A phenylalanine projects from a helix near the start of the target, a phosphotyrosine protein phosphatase I domain-containing protein from the Microgenomates group, and faces a helical minibinder of 92 residues. All structures and outcomes described here are computed predictions, untested by experiment.

Target sequence: MRMESGHEAEDFRKKSVLAVCWAGTDRSQYIAEELNRRNYFATSAGVLKNNNHAVSNYVTPADLSNVGIVVFASIHERNVFCKDEKLKAIVKKNGIEVRVLNITESDKDRAHNYGKVEELKAEISKQLDCIGLKDLTNQ

Starting binder: MKEEKELLELLDKIVDEIIEKIVKEGFDEKDVEKMLEENLTGIVTFGARLLDYYKKGKISEKEFEELVEFIIERMSRQIKRQIRREKAKEEQ

Predicted complex (target, then binder):
């Protein structure tokens, strides 16, 4: 059976990732940066809808367009995300894979306060391996 | 090489369209260029793979154009978010 070109485009989209943390400004950006180094196409967003003094990086249905994987920085962000029935329905409808790390806001705060952001990034890299988002460069 | 030239031409087009799109919305071009540099790894990686798939016939011209637009739209959203965040930090 000859494979259709649409199948290859679908495979391509499945390596598109949305990383999500609370505000969408630190943990998810670090996650997306590492995934891009691993040859995914990754961007970041947050679950905080109302930010009085900064422009919201809040996740929208548009952020889930052509995304094959959503990576949450921690279970807390996944739980908040799943309370939005519209976003939850899109994930289900589009067959978007969900992965969850254990990189908490407290982990980020400590890393920033003690100048240990590189150790935080190394932990992110380790956890991405553990959840099966391995470096695609070697494939 | 010819293949490297084609990739650079695609990347220049993507970058130029991202800059144009965001500047039309009233952002300062230097802010856009700064944030683009910080996101360039993702654009290059995805663009190179996209061009490779297209040249090997794995995706159609229509699919290629749609995925290029996808990169532009998604990166434009990301860069605008980053600029707004940086401006908020400077006001503190």
């Amino acid at each position: 059976m000859r494979m259709e070109s649409g199948h290859e485009a679908e495979d391509f989209r499945k390596k598109s990732v949305l990383a999500v943390c609370w505000a969408g400004t630190d943990r998810s950006q670090y996650i997306a940066e590492e995934l891009n180094r691993r040859n995914y196409f990754a961007t970041s967003a947050g679950v905080l809808k109302n930010n009085n003094h900064a422009v919201s990086n809040y996740v929208t249905p548009a952020d889930l367009s052509n995304v094959g994987i959503v990576v949450f920085a921690s279970i807390h962000e996944r739980n908040v995300f799943c309370k939005d029935e519209k976003l939850k329905a899109i994930v289900k409808k589009n067959g978007i894979e969900v992965r969850v790390l254990n990189i908490t806001e407290s982990d980020k705060d400590r890393a920033h306060n003690y100048g240990k952001v590189e150790e935080l990034k190394a932990e992110i890299s380790k956890q991405l391996d553990c959840i099966g988002l391995k470096d695609l460069t070697n494939q | 090489m010819k293949e490297e030239k084609e990739l650079l031409e695609l990347l220049d087009k993507i970058v130029d369209e991202i800059i144009e799109k965001i500047v039309k919305e009233g952002f300062d071009e230097k802010d856009v260029e700064k944030m683009l540099e910080e996101n360039l790894t993702g654009i290059v990686t995805f663009g190179a793979r996209l061009l490779d798939y297209y040249k090997k016939g794995k995706i159609s011209e229509k699919e290629f154009e749609e995925l290029v637009e996808f990169i532009i739209e998604r990166m434009s959203r990301q860069i605008k978010r980053q600029i707004r965040r940086e401006k908020a930090k400077e006001e503190q």

That ring, target Phe12, initially meets the binder's second helix and Leu67 of its third. The third helix continues across a target strand bearing Phe41, Thr43 and Ser44 toward target Asp63 and nearby loops. Each variant is compared with the parent sequence, the best design at that point.

Variant Arg49Phe+Leu50Val, modelled against the target, shows a large gain in affinity. Binder Arg49 lies against target Phe12 and hydrogen-bonds to the Asn39 backbone; phenylalanine gives up that bond and rests against target Asp11, Phe12 and Lys15. Binder Val50 touches target Phe12 as leucine did. Better nonpolar enclosure of the ring is a plausible cause, though neither mutation is tested alone. Both enter the parent sequence.

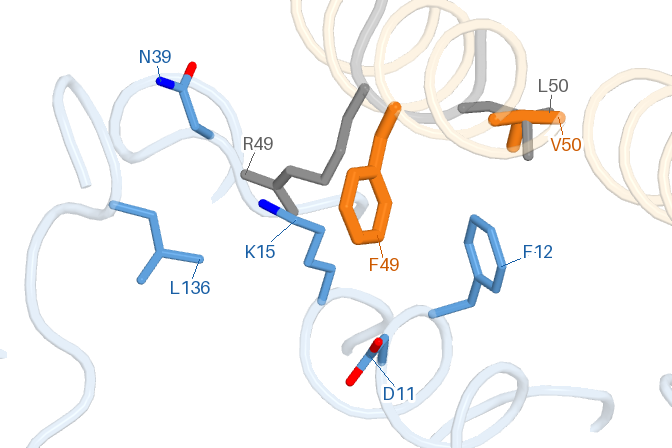
Arg49Phe+Leu50Val, with old side chains in gray, new ones in orange, and target residues including Asp11, Phe12, Lys15 and Asn39 in blue. Each close-up shows one of several predicted models, with close polar atoms joined by dashes; the text counts only contacts that most of the models share.

The prediction for Phe49Arg+Arg74Phe is strongly affinity-reducing. In the parent sequence, Arg74 hydrogen-bonds to target Ser16 and Thr43 and to the backbone of Val17 and Phe41, which a phenyl ring cannot do. The variant cannot be placed reliably on the target, so its contacts are unknown, and it is discarded.

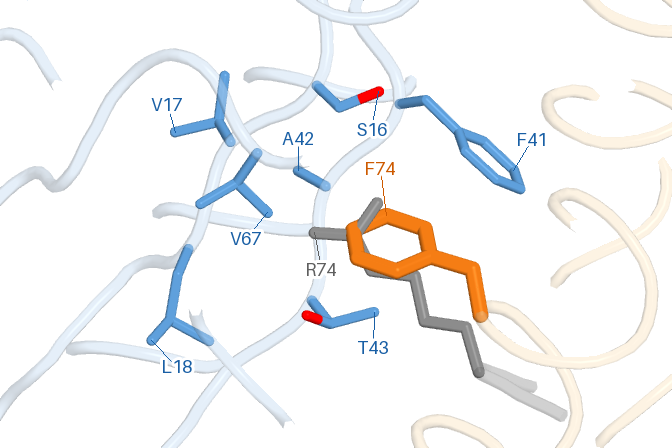
Arg74Phe beside target Ser16, Val17, Phe41 and Thr43.

If Thr45Asn+Arg85His is tested, it is expected to come out ahead of the parent sequence. Binder Asn45 stays against target Asn39 without threonine's hydrogen bond. Binder His85 gives up arginine's bonds to target Gln29 and the Thr25 backbone, and sits against Thr25 and Val55. With hydrogen bonds lost, the contacts do not readily explain the gain. Both mutations are carried forward.

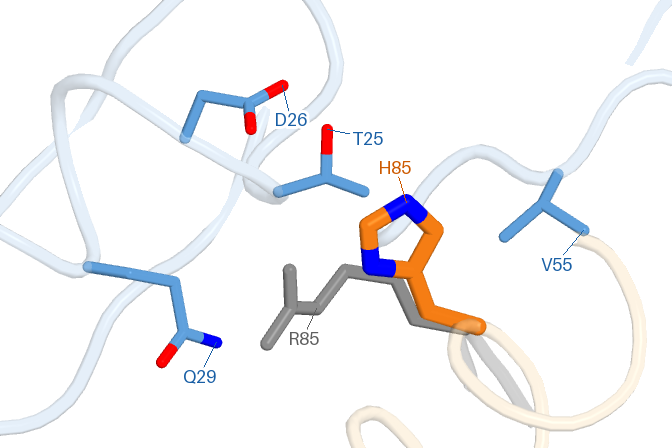
Arg85His beside target Thr25, Gln29 and Val55.

In silico, Lys58Met+Arg77Gln should lower affinity sharply. Binder position 58 only grazes target Glu8 with either side chain. Binder Arg77, however, touches target Ala62 and forms a salt bridge with Asp63, whereas neutral glutamine finds no lasting partner. The lost charge pair is the likelier cause, and the parent sequence stands.

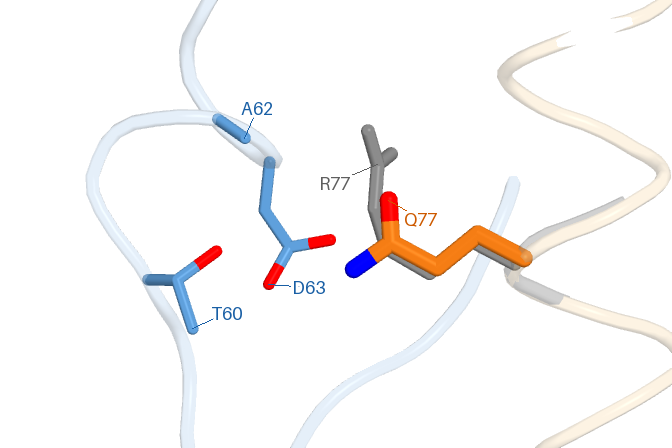
Arg77Gln near target Thr60, Ala62 and Asp63.

Variant Phe49Arg+Glu63Asp+His85Tyr shows a large loss in computed affinity. Binder Arg49 still reaches target Phe12 but leaves Asp11 and Lys15 for Asn39, and binder Tyr53 and Ile59 lose their respective holds on target Asp11 and Phe12. The binder's new Asp63 touches target Ala9, while its Tyr85 keeps target Thr25 but not Val55. Looser packing around target Phe12 may contribute. None of the mutations is kept.

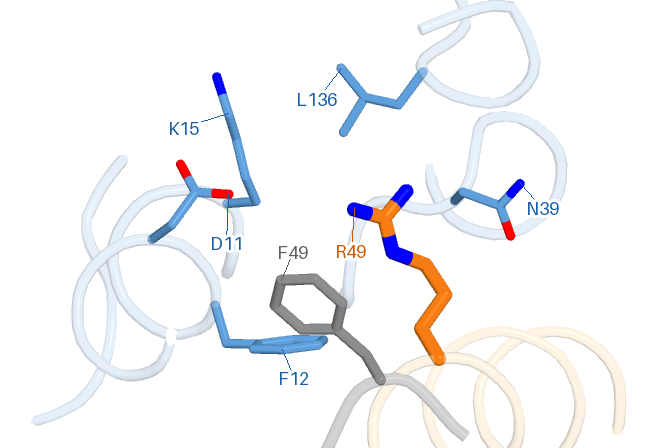
Phe49Arg among target Asp11, Phe12, Lys15 and Asn39.

Arg74Val+Ala88Met is predicted to be strongly affinity-reducing. Binder Val74 still touches target Phe41, but its short hydrocarbon side chain supplies none of arginine's hydrogen bonds. Binder position 88 exchanges target Val55 for target His53. The missing polar network probably dominates, and the pair is set aside.

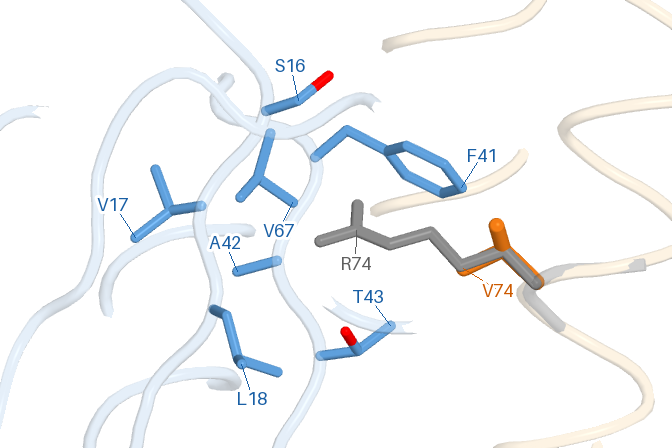
Arg74Val facing target Ser16, Val17, Phe41 and Thr43.

Put to the test, Asn45Arg+Leu67Phe is expected to fall far behind the parent sequence. Binder Arg45 leaves target Asn39 and bonds to the Arg37 backbone. Binder Phe67 keeps target Phe12 but trades Met3 for Ala9, and binder Phe49 loses target Asp11. The larger side chains may disturb the fit, although the contacts show no clear cause. Neither is retained.

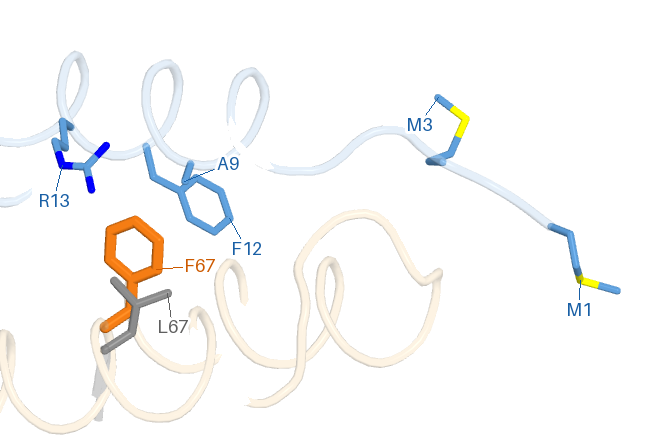
Leu67Phe near target Met3, Ala9 and Phe12.

By computation, Leu67Phe+Arg74Lys should lower affinity. Binder Phe67 again loses target Met3. Lysine preserves the positive charge and the bonds to target Thr43 and the Val17 backbone, but not those to Ser16 and the Phe41 backbone. An amino group appears to be only a partial substitute for the broad guanidinium group, though Phe67 may share the cost. The parent sequence is unchanged.

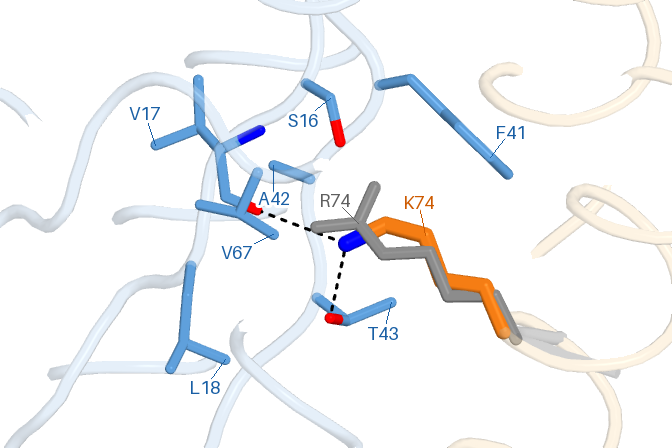
Arg74Lys beside target Ser16, Val17, Phe41, Ala42 and Thr43.

Variant Phe46Glu+Arg81Glu, modelled against the target, suffers a large loss in affinity. Binder Glu46 puts a carboxylate where a ring lay against target Phe12 and Phe41. Binder Glu81 keeps target Asn57 but loses the salt bridge to Asp63 and the backbone bonds to Ser44 and Tyr58. Either acid could be costly, one in nonpolar surroundings and the other near a like charge, and both are dropped.

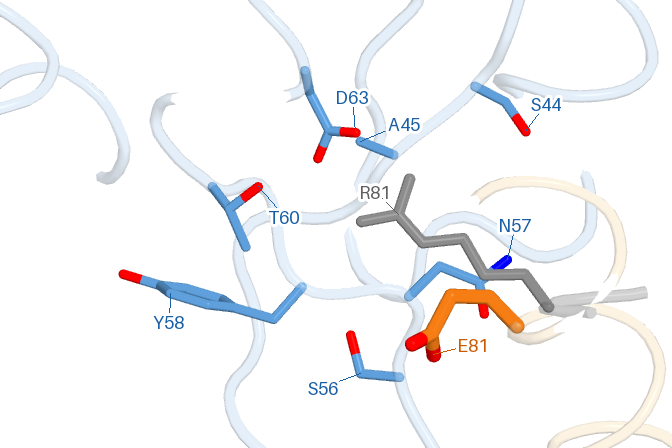
Arg81Glu among target Ser44, Asn57, Tyr58 and Asp63.

The prediction for Tyr53Asp+Leu67Gln+Gln82Asn is strongly affinity-reducing. Binder Tyr53 lies along target Glu8, Asp11 and Phe12 and hydrogen-bonds to Asp11; aspartate makes no persistent contact with this acidic stretch. Binder Gln67 sets a polar amide beside target Phe12, and the shorter Asn82 loses the bond to target Gln29. Binder Phe49 and Ile59 also part from target Phe12, suggesting that the nonpolar cluster loosens. The variant is not adopted.

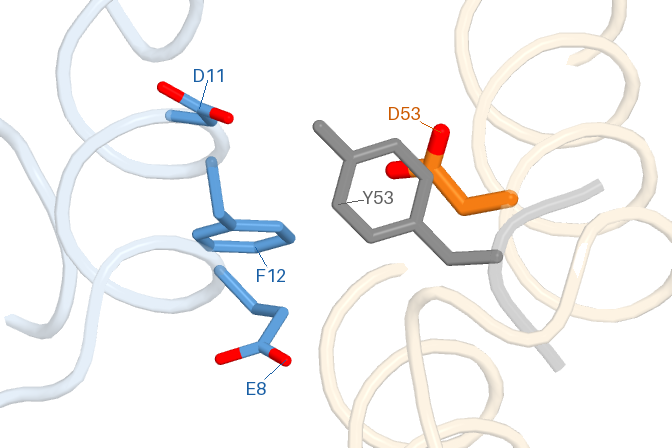
Tyr53Asp beside target Glu8, Asp11 and Phe12.

If Phe49Arg+Arg74Phe is tested on the present parent sequence, which carries Asn45 and His85, it is expected to come out far behind. The binder shifts on the target. Its Arg49 touches target Phe12 but approaches the like charge of Lys15, while its Phe74 lies against target Phe41, Ala42, Thr43 and Val67 without hydrogen bonds. The added packing apparently cannot offset these changes, and the pair is again discarded.

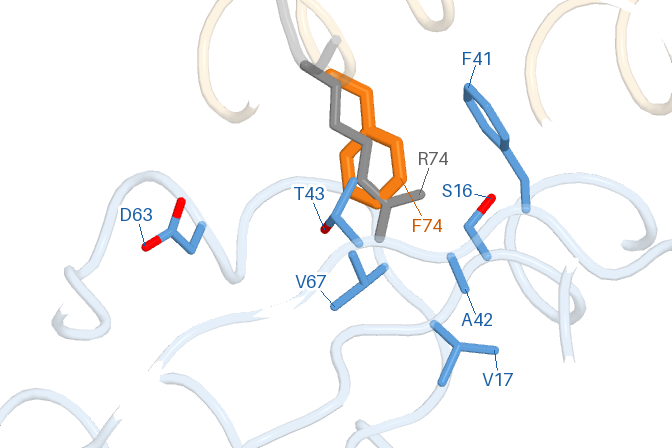
Arg74Phe with target Phe41, Ala42, Thr43 and Val67.

In silico, Glu6Leu+Tyr53His+Ile83Ala should raise affinity. Binder His53 loses tyrosine's contact with target Glu8, but as a polar aromatic ring it still bonds to Asp11 and touches Phe12. Binder positions 6 and 83 have no stable target contact before or after, so any effect of theirs is presumably indirect. The contacts leave the gain unexplained. All three mutations join the parent sequence.

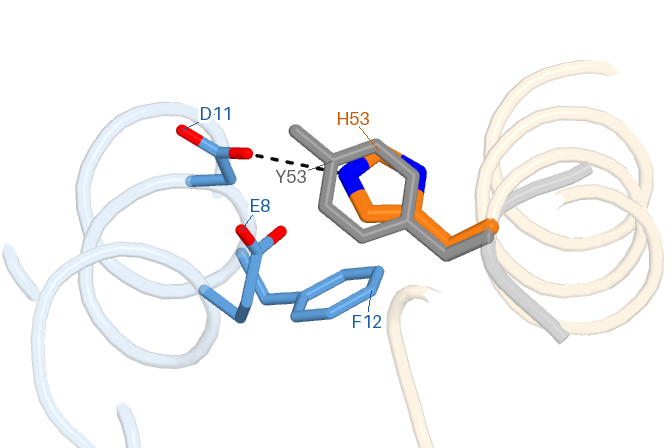
Tyr53His beside target Glu8, Asp11 and Phe12.

Variant Asn45Thr+Phe70Asn shows a large loss in predicted affinity. Binder position 45 touches target Asn39 either way. Binder Phe70 spans target Met1, Phe41 and Asn66, whereas asparagine keeps only Asn66 and adds a bond to the Ser65 backbone. Bonds from binder Arg74 to the target Phe41 backbone, and from binder Gln78 and Gln82 to target Gln29, also disappear. The ring may help seat the whole helix, and the parent sequence stands.

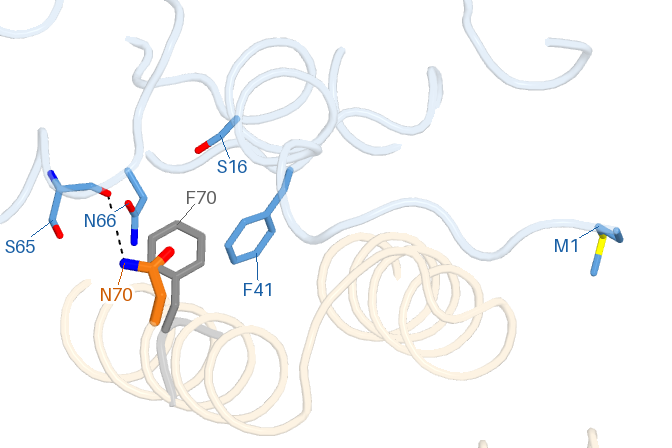
Phe70Asn near target Met1, Phe41, Ser65 and Asn66.

Phe46Arg+Glu66Gln+Arg77Glu is computed to be strongly affinity-reducing. In the parent sequence, Phe46 contacts target Phe12 and Phe41, Glu66 touches target Met1, and Arg77 pairs with target Asp63. No dependable arrangement emerges for the variant, so a charge among the rings and repulsion from target Asp63 remain conjectures. The mutations are left behind.

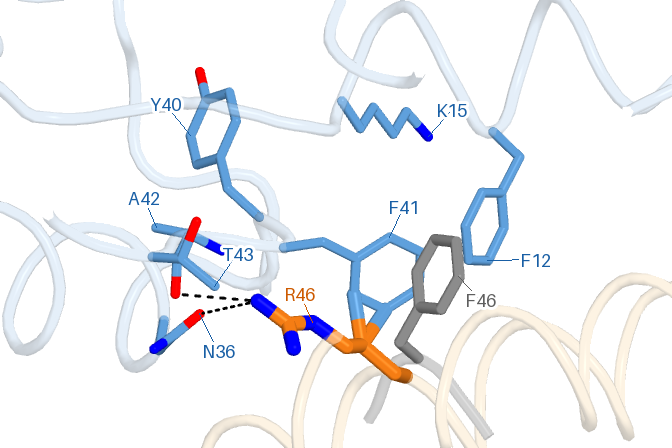
Phe46Arg among target Phe12, Lys15 and Phe41.

In a test, Glu63Lys+Arg81Tyr is expected to trail the parent sequence by a wide margin. Binder Lys63 gains a contact with target Glu4. Binder Tyr81 lies along target Val55, Ser56 and Asn57, but forfeits arginine's backbone bonds and its salt bridge to target Asp63. Loop packing seems a poor exchange for those interactions, and neither mutation is kept.

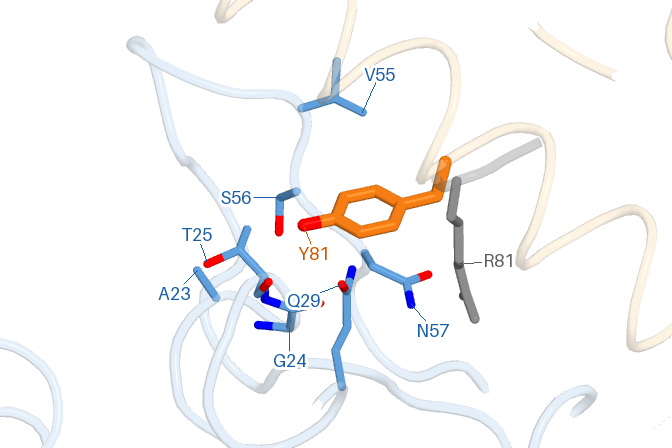
Arg81Tyr beside target Val55, Ser56 and Asn57.

By computation, Arg74Met+Arg84Phe should lower affinity greatly. Binder Met74 reaches target Phe41 and Thr43 as arginine does, but without the hydrogen bonds, suggesting that a long side chain alone is insufficient. Binder Phe84 settles against target His53 and Val55, where arginine only brushed Val55. The parent sequence is retained.

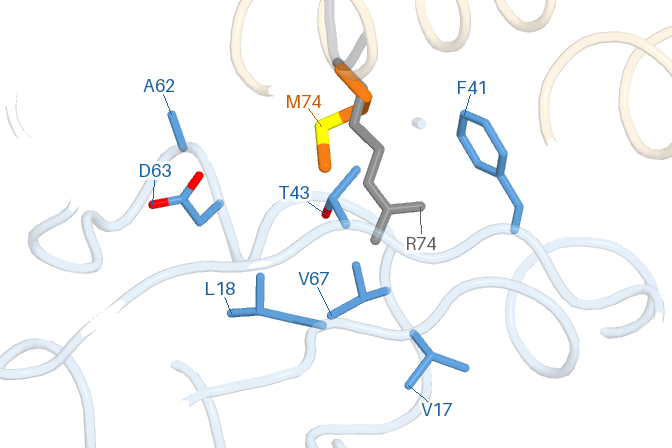
Arg74Met facing target Val17, Phe41 and Thr43.

The best design overall carries Glu6Leu+Thr45Asn+Arg49Phe+Leu50Val+Tyr53His+Ile83Ala+Arg85His. It is predicted to bind far better than the starting binder, and its interface is modelled with confidence.

Final binder: MKEEKLLLELLDKIVDEIIEKIVKEGFDEKDVEKMLEENLTGIVNFGAFVLDHYKKGKISEKEFEELVEFIIERMSRQIKRQARHEKAKEEQ

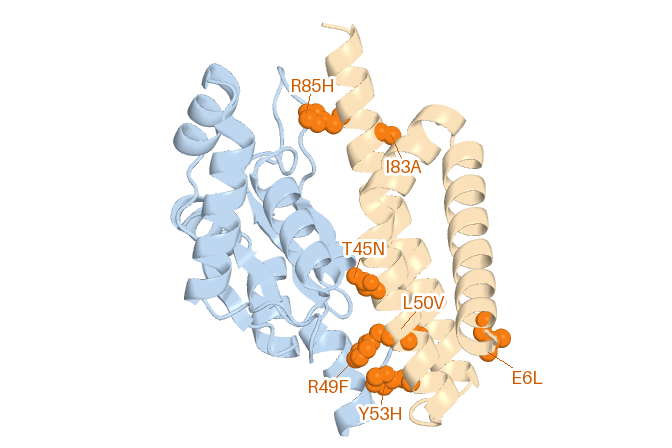
The final complex, with the target in pale blue, the binder in pale orange, and side chains that differ from the start as orange spheres.

The predictions favor a binder that covers the target's two phenylalanines with nonpolar side chains, although every variant combines mutations and individual roles remain inferences. Binder Phe46, Phe49, Val50, Ile59 and Leu67 surround target Phe12, joined by a ring at position 53 that can hydrogen-bond to target Asp11. Binder Phe46, Phe70, Ile71 and Met75 cover target Phe41.

Farther along the third helix, the preference turns polar. Arginine is favored at binder position 74 for its hydrogen bonds to the target strands, and at 77 and 81 for pairing with target Asp63. Binder Gln78 and Gln82 bond to target Gln29, with Gln78 also reaching target Ser44, and binder His85 rests against target Thr25 and Val55. The predictions argue against charged or small polar replacements in the aromatic cluster, against phenylalanine at binder position 67, and against exchanging binder Arg74, Arg77 or Arg81, even for a side chain that offers new packing.